Nanobody designs against an S24/S26 peptidase-family domain from Micromonosporaceae

The target is a Peptidase S24/S26A/S26B/S26C domain-containing protein from Micromonosporaceae, possibly one domain of a longer chain.

Target sequence: MTIPADQDPDDELALPEALVGHGTLFALTVRGDSMIGAAIRDGDIVVVRRQQTADSGDIVAALVDGETTVAGYRVRDGRAELVPRNPAYDAIPGEGAEILGKVVSVVRRI

The binder is a nanobody, a single antibody domain that usually grips its target through three loops, CDR1, CDR2 and CDR3. Residues are numbered sequentially along each chain as shown.

Starting nanobody: QVQLVESGGGLVRPGGSLRLSCAASGSTSGIAVMGWYRQAPGKQRELVARISYRGRTEYADSVKGRFTISRDNAKNAVYLQMNSLKPEDTAVYYCNAEVYGLYDEDYWGQGTQVTVSS

The predicted pose of the binder on its target:
Amino acid sequence: MTIPADQDPDDELALPEALVGHGTLFALTVRGDSMIGAAIRDGDIVVVRRQQTADSGDIVAALVDGETTVAGYRVRDGRAELVPRNPAYDAIPGEGAEILGKVVSVVRRI
Amino acid sequence: QVQLVESGGGLVRPGGSLRLSCAASGSTSGIAVMGWYRQAPGKQRELVARISYRGRTEYADSVKGRFTISRDNAKNAVYLQMNSLKPEDTAVYYCNAEVYGLYDEDYWGQGTQVTVSS
Repeated sequence: MTIPADQDPDDELALPEALVGHGTLFALTVRGDSMIGAAIRDGDIVVVRRQQTADSGDIVAALVDGETTVAGYRVRDGRAELVPRNPAYDAIPGEGAEILGKVVSVVRRI
Repeated sequence: QVQLVESGGGLVRPGGSLRLSCAASGSTSGIAVMGWYRQAPGKQRELVARISYRGRTEYADSVKGRFTISRDNAKNAVYLQMNSLKPEDTAVYYCNAEVYGLYDEDYWGQGTQVTVSS
């Protein structure tokens, strides 16, 4: 299964369907350390299933102020939030974010 | 798992002060937000104050100017300085920690009683 990289449309990943599942998929390279608490590190590749909604507890790719961000998705007191998996970062209100999809796999070169 | 232990509650006269402390132990590296909530008899639990790892604070309107939250990240501890106490502040005060790890989780202490009475 060939998965296009969203940040570089000429890059593709060949990954087994058993690892990444079904649907329309794309890949992102993670930058920074906001997700280290979920074992997603700078330079990791996340495989994202395109969808416009998420459930509380999902890890999502979302567009925030024109930039793609990988974060936890939480609904609390009827309000959606994007929650980094790093305590050094504050949660972001979900109302201003566009969900691009749900993270379904993490791939890391060692 | 995070365990939270509150201390500092008690009986105080109106206009008095108390300082609440809460220490976190266990798997504390993911604690992002710590705070204090309170519940009076017959009422819902309400936020009193929250403080993020970076020090950003939020207070209930009813306590602004009288209560101050602070934290010591090295000790995984949060404090609530309560001044100018009123009978309306009587409640059980609960420590809360929000953990940003693999999952987003909340932990709660057992609570400490604060009673403001003549």

The starting design had no dependable placement on the target: the modelling did not settle on one way for it to sit, so none of its side chains could be assigned a contact. It served as the first reference, and each later design was compared with the reference of the moment. Structures and binding verdicts alike were inferred by computation, and nothing was measured.

1. The first design carried one mutation in CDR3, aspartate 104 to glutamate. With the reference unplaced, Asp104 had no known partner. The change was computed to be neutral, and the reference stayed as it was. Glu104 had no reliable contact either. The mutation kept the negative charge and only lengthened the side chain, which may be why little changed.

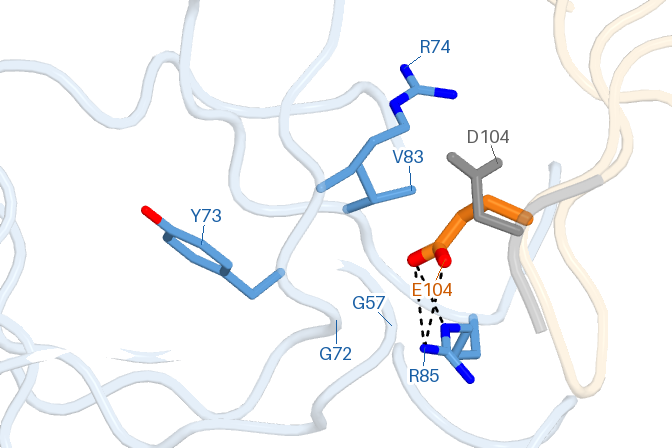
Aspartate 104 to glutamate, with the old side chain in gray, the new one in orange and target residues including Arg74, Val83 and Arg85 in blue. In every panel, a dashed line is a polar contact in that particular model; the text follows the consensus of the predictions, so the two can differ.

2. Two CDR1 mutations came together: serine 29 to glycine and alanine 32 to arginine. Neither original residue had an assignable contact. The pair was computed to be unfavorable, so the reference was kept. The new residues could not be placed against the target, and nothing in the model explains the drop or divides it between them.

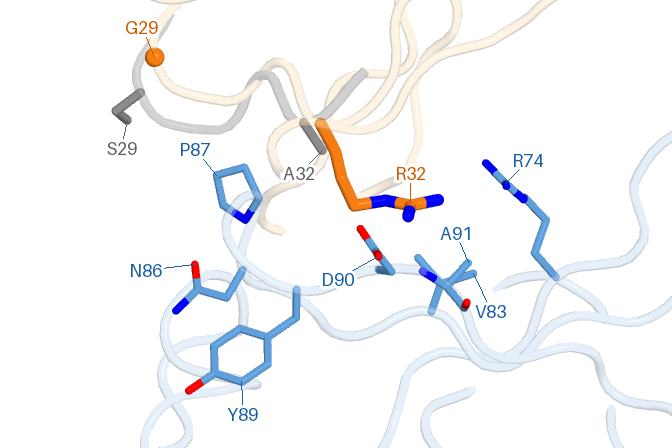
Serine 29 to glycine and alanine 32 to arginine, with target residues including Pro87, Tyr89 and Asp90.

3. Glycine 30 to leucine, again in CDR1, was made alone. Gly30 has no side chain to offer and had no assigned contact. This mutation was computed to be strongly favorable, and the design became the reference. Leu30 now rested against target Gly37, and the nanobody had a usable placement. A greasy side chain can bury surface that glycine cannot, though this single contact seems too small to explain the whole gain.

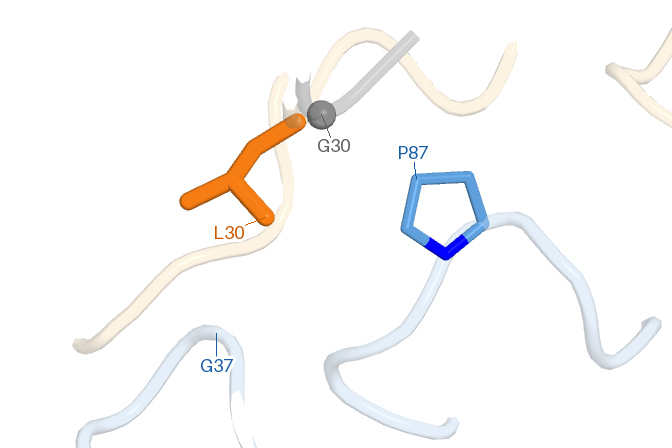
Glycine 30 to leucine, with target residues Gly37 and Pro87.

4. Serine 29 to isoleucine was paired with aspartate 104 to tyrosine. In the reference, Ser29 made only slight contact with target Pro87, while Asp104 formed a salt bridge with target Arg85. Together the mutations were computed to be strongly unfavorable and were not carried forward. Neither new side chain had a reliable position. Tyrosine is much bulkier than aspartate and may have fitted poorly, but the pair does not show which mutation did the harm.

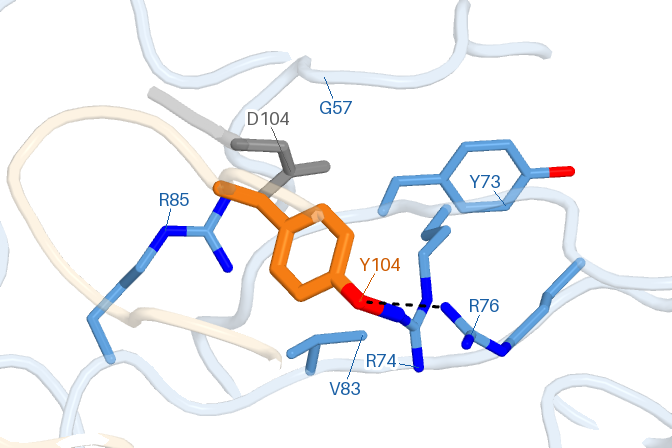
Aspartate 104 to tyrosine, with target residues including Arg74, Val83 and Arg85.

5. This design combined isoleucine 31 to proline in CDR1 with arginine 50 to tyrosine in CDR2. Ile31 had grazed target Pro87; Arg50 lay along target Arg76 despite their like charges. The outcome was computed to be strongly unfavorable, and the reference stood. The placement was lost for both residues. Proline stiffens a backbone and could have disturbed the loop, but its share cannot be separated here from that of Tyr50.

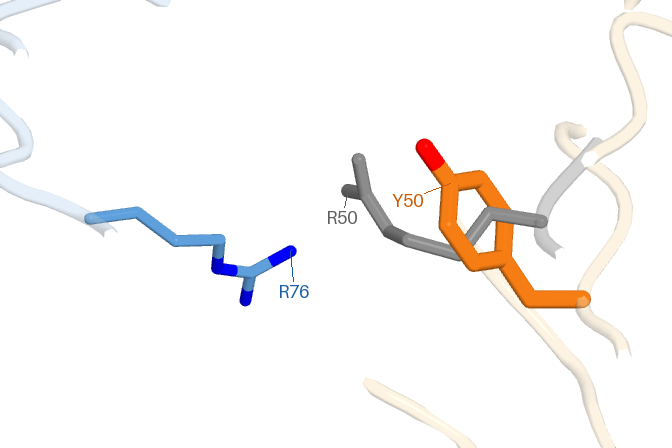
Arginine 50 to tyrosine, with target residue Arg76.

6. Tyrosine 100 to glutamate tested the middle of CDR3. Tyr100 had hydrogen-bonded to target Arg74 and packed against target Arg74, Val83 and Arg85. The mutation was computed to be strongly unfavorable, leaving the reference unchanged. Glu100 had no dependable contact, even though its negative charge might have been expected to suit two arginines. The likely loss was the broad aromatic surface.

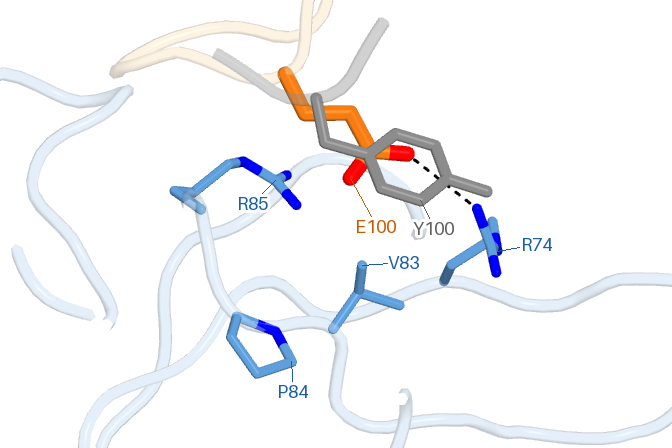
Tyrosine 100 to glutamate, with target residues Arg74, Val83, Pro84 and Arg85.

7. Arginine 50 to tyrosine was now made alone, removing the side chain that lay along target Arg76. It was computed to be unfavorable, and the reference was kept. Tyr50 found no lasting contact. The binder's Glu98 gained a salt bridge with target Arg76, while its Glu58 lost one there and also moved away from the like-charged target Asp77. Tyrosine apparently could not replace the long arginine. The loss was smaller than in design 5, which suggests that proline 31 did harm of its own.

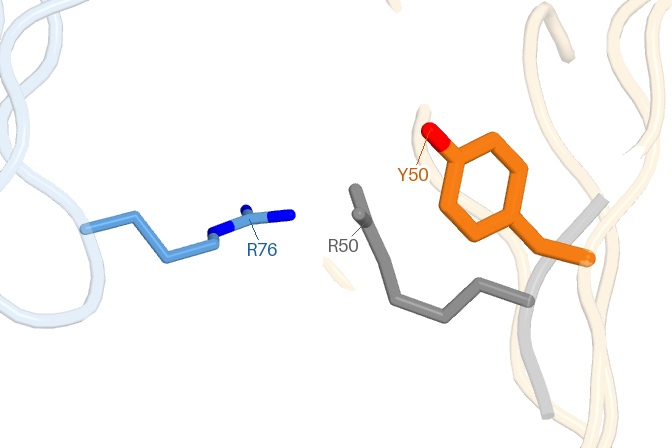
Arginine 50 to tyrosine as a single mutation, with target residue Arg76.

8. Isoleucine 31 to leucine was a subtle swap at a residue that only grazed target Pro87. It was computed to be unfavorable, and the reference remained. Leu31 still grazed Pro87, while the binder's Leu30 and Ala32 now packed there and Glu98 paired with target Arg76. Against this, Arg50 left Arg76, and Arg54 lost both its packing on target Tyr89 and its salt bridge with target Asp90. Losing that charge pair probably outweighed the gains.

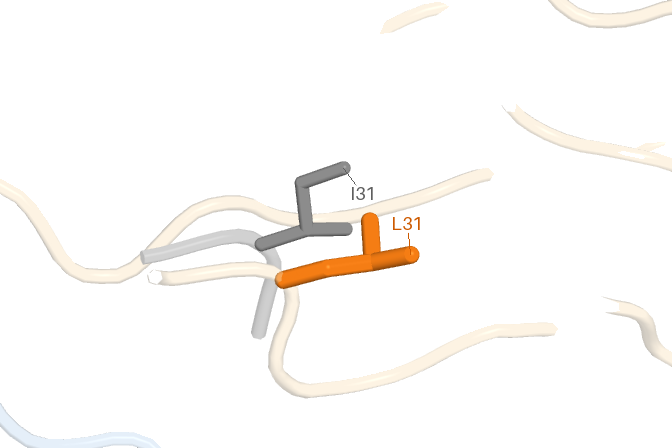
Isoleucine 31 to leucine, with no target residue close enough to be drawn.

9. Leucine 30 to glycine, which reversed the mutation of design 3, came with arginine 54 to lysine in CDR2. Leu30 had rested on target Gly37. Arg54 had hydrogen-bonded to the backbone of target Ala88, packed on Ala88, Tyr89 and Asp90, and formed a salt bridge with Asp90. The pair was computed to be unfavorable and was set aside. Neither new residue could be placed reliably. Losing the greasy Leu30 probably contributed; whether lysine hurt as well is unknown.

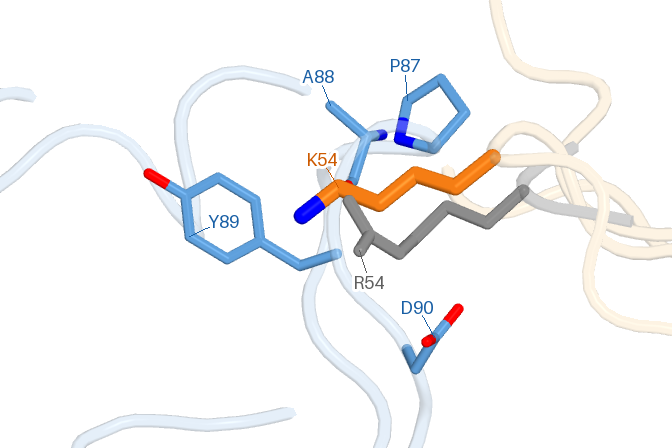
Arginine 54 to lysine, with target residues Pro87, Ala88, Tyr89 and Asp90.

10. Two CDR2 arginines were replaced: arginine 50 to leucine and arginine 56 to threonine. Arg50 had lain along target Arg76, and Arg56 had packed on target Asp90 and formed a salt bridge with it. The result was computed to be strongly unfavorable, so the reference did not change. Both new residues lacked a reliable position. Since losing Arg50 alone was unfavorable in design 7, it probably contributed here; the effect of Thr56 stayed open.

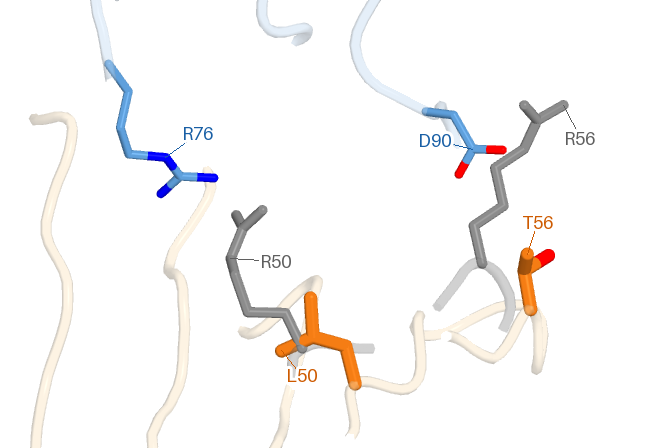
Arginine 50 to leucine and arginine 56 to threonine, with target residues Arg76 and Asp90.

11. Tyrosine 100 to tryptophan replaced one aromatic residue with another, at the position that hydrogen-bonded to target Arg74 and packed on target Arg74, Val83 and Arg85. It was computed to be favorable, and this design became the reference. Trp100 gave up Arg74 but packed on target Val83, Pro84, Arg85 and Ala91. Leu30 and Ala32 now packed on target Pro87, and Glu98 paired with target Arg76, while Arg50 and Glu58 lost their contacts with Arg76. Tryptophan's larger surface is the likely advantage.

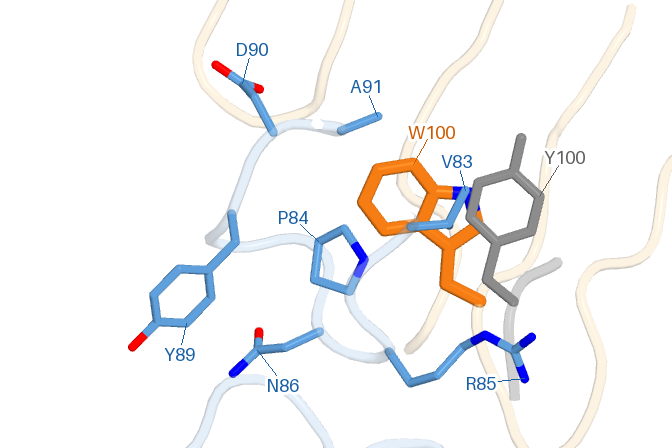
Tyrosine 100 to tryptophan, with target residues including Val83, Pro84, Arg85 and Ala91.

12. Alanine 32 to glycine was combined with tryptophan 100 to tyrosine. Ala32 had packed on target Pro87, and Trp100 on target Val83, Pro84, Arg85 and Ala91. The two were computed to be strongly unfavorable, and the reference held. Gly32 merely grazed Pro87, and Tyr100 covered only Val83, Arg85 and Pro87. In CDR2, Ser52 lost a hydrogen bond to target Asp90, and Arg54 lost its packing on target Ala88 and Tyr89. The smaller aromatic ring may be to blame, but this pair does not prove it.

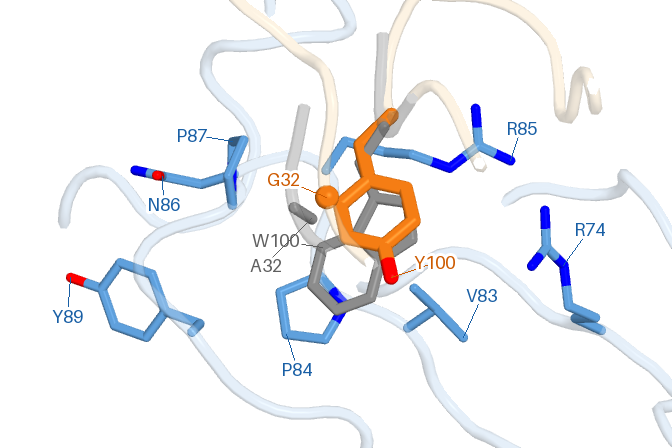
Alanine 32 to glycine and tryptophan 100 to tyrosine, with target residues including Val83, Pro84, Arg85 and Pro87.

13. Alanine 32 to glycine returned, this time with arginine 56 to threonine. Ala32 had packed on target Pro87, while Arg56 in this reference only grazed target Asp90. The combination was computed to be favorable, and it became the reference. Gly32 made only slight contact with Pro87, but Thr56 hydrogen-bonded to Asp90. Elsewhere, Arg50 paired with target Glu81, Glu58 paired with target Arg79, and Glu98 packed on target Arg74. A short polar side chain seems to suit Asp90, though the credit belongs to the pair.

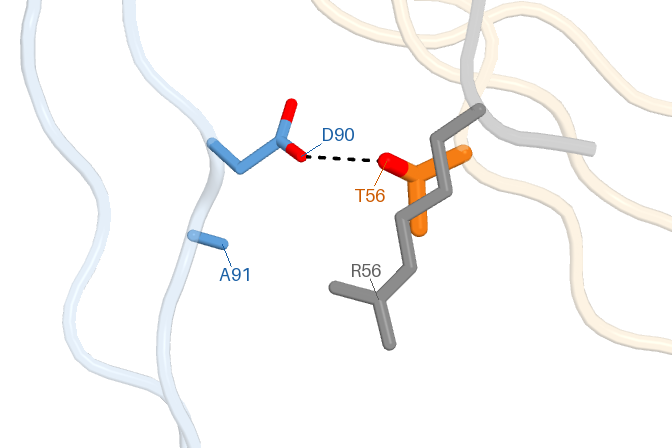
Arginine 56 to threonine, with target residues Asp90 and Ala91.

14. Tryptophan 100 to tyrosine was then made alone. In the reference, Trp100 packed on target Val83, Pro84, Arg85, Asn86, Pro87 and Ala91. The mutation was computed to be strongly unfavorable, and the reference was retained. Tyr100 kept only Val83, Arg85 and Pro87; Arg54 lost its packing on target Tyr89, and Glu98 moved away from the like-charged target Glu81. With nothing else changed, the drop can be assigned to this position, probably because tyrosine covers less surface.

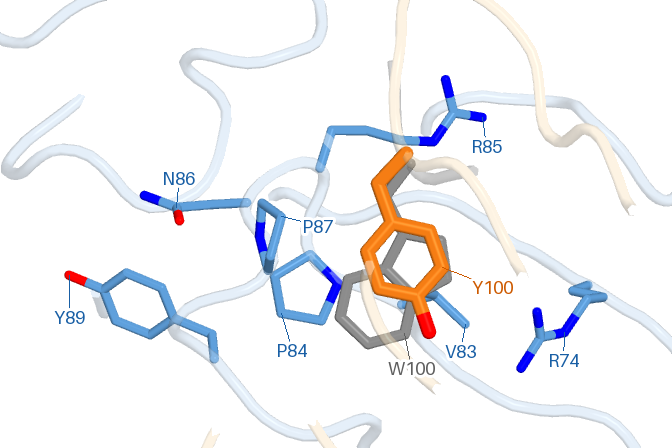
Tryptophan 100 to tyrosine as a single mutation, with target residues including Val83, Pro84, Arg85, Asn86 and Pro87.

15. Tyrosine 53 to lysine in CDR2 was joined by aspartate 104 to valine in CDR3. Tyr53 had packed on target Pro87, and Asp104 had formed a salt bridge with target Arg74. The pair was computed to be favorable, and the design became the reference. Lys53 still packed on Pro87, while Val104 lightly touched target Arg74, Val83 and Arg85. Arg50 and Glu58 lost their salt bridges with target Glu81 and Arg79, and Glu98 lost its packing on Arg74. The contacts do not explain the gain, nor do they show which mutation earned it.

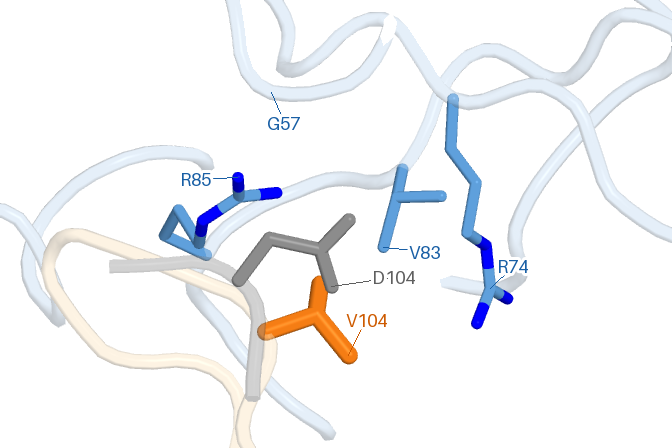
Aspartate 104 to valine, with target residues Gly57, Arg74, Val83 and Arg85.

16. Serine 52 to arginine put a long, charged side chain where a small one had hydrogen-bonded to target Asp90. It was computed to be strongly unfavorable, and the reference was unchanged. Arg52 did gain partners, a salt bridge with target Glu81 and a hydrogen bond to the backbone of target Ala91, and Arg54 paired with Asp90. Thr56, however, lost its hydrogen bond to Asp90. The large side chain probably crowded a spot that suits serine.

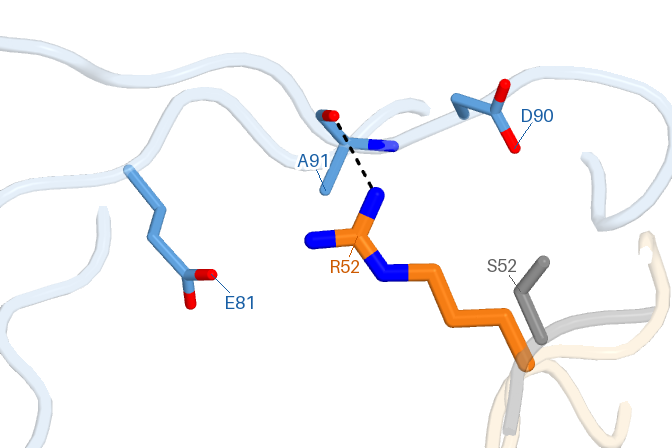
Serine 52 to arginine, with target residues Glu81, Asp90 and Ala91.

17. Two neighbors in CDR3 changed: tyrosine 103 to histidine and valine 104 to leucine. Tyr103 had lightly touched target Gly57 and Arg85, and Val104 had lightly touched target Arg74, Val83 and Arg85. Together they were computed to be unfavorable, so the reference stayed. His103 kept only a slight contact with Arg85, whereas Leu104 packed more fully on Arg74, Val83 and Arg85, and Leu30 packed on target Pro87. The added packing does not explain the decline, and the two effects cannot be separated.

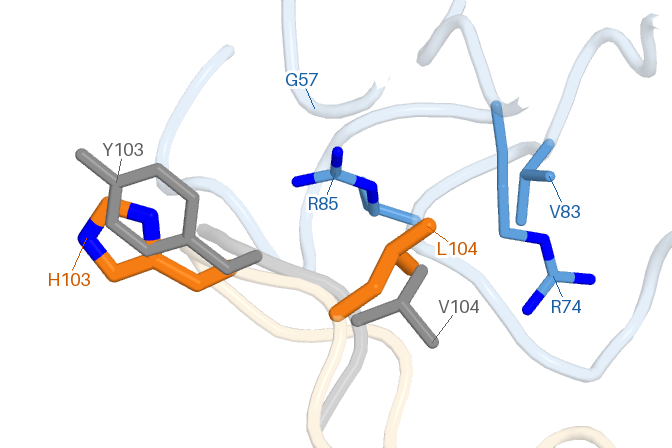
Tyrosine 103 to histidine and valine 104 to leucine, with target residues Gly57, Arg74, Val83 and Arg85.

18. Glycine 32 to serine was paired with tryptophan 100 to glycine. Gly32 had grazed target Pro87, and Trp100 had packed on target Val83, Pro84, Arg85, Asn86 and Pro87. The outcome was computed to be strongly unfavorable, and the reference was kept. The nanobody lost its dependable placement at both positions. Removing the whole tryptophan side chain is the likelier cause, given design 14, though the serine's part is unknown.

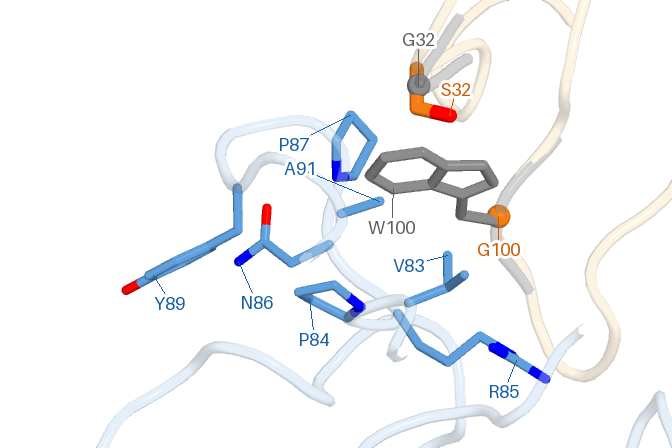
Glycine 32 to serine and tryptophan 100 to glycine, with target residues including Val83, Pro84, Arg85, Asn86 and Pro87.

The best design overall was design 15, computed to be strongly favorable against the starting nanobody. It carried leucine 30, glycine 32, lysine 53, threonine 56, tryptophan 100 and valine 104.

Final nanobody: QVQLVESGGGLVRPGGSLRLSCAASGSTSLIGVMGWYRQAPGKQRELVARISKRGTTEYADSVKGRFTISRDNAKNAVYLQMNSLKPEDTAVYYCNAEVWGLYVEDYWGQGTQVTVSS

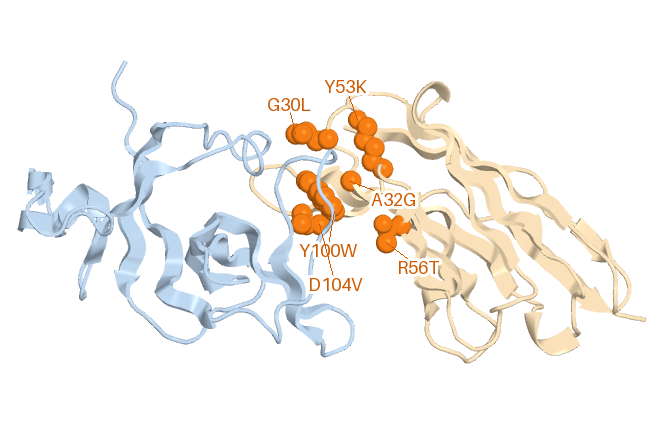
The whole final complex, with the target in pale blue, the nanobody in pale orange and the side chains that differ from the start as orange spheres.

What this target wants from a binder, as far as the predictions go, begins with a large aromatic residue at position 100. Tryptophan was favored there, covering target Val83, Pro84, Arg85, Asn86 and Pro87; tyrosine was weaker, and designs with glutamate or glycine fared badly. Beside it, the backbones of Gly101 and Leu102 hydrogen-bonded to target Arg85.

In CDR1, position 30 favored a greasy leucine against target Gly37. Isoleucine 31 is best left alone, since even leucine was unfavorable and proline appeared worse.

CDR2 favored small polar residues facing target Asp90: Ser52 and Thr56 both hydrogen-bonded to it, and a bulky arginine at 52 should be avoided. Threonine 56 was tested only alongside other mutations, so its own value is less certain. Arg54 reached target Ala88, Tyr89 and Asp90 and is worth keeping, although its only replacement, lysine, was tried together with the loss of Leu30. Arg50 also merits keeping for its packing on target Arg76, despite the like charge; tyrosine alone was unfavorable there. Acidic side chains suited the target's arginines, with Glu58 pairing with Arg76 and Glu98 with Arg74, though neither was mutated.

Lysine 53, which packed on target Pro87, and valine 104 were favored as a pair, so neither can be credited alone. At 104, the designs with tyrosine or leucine did worse, which hints against bulk, but each carried a second mutation. Glycine 32 was likewise accepted only in company.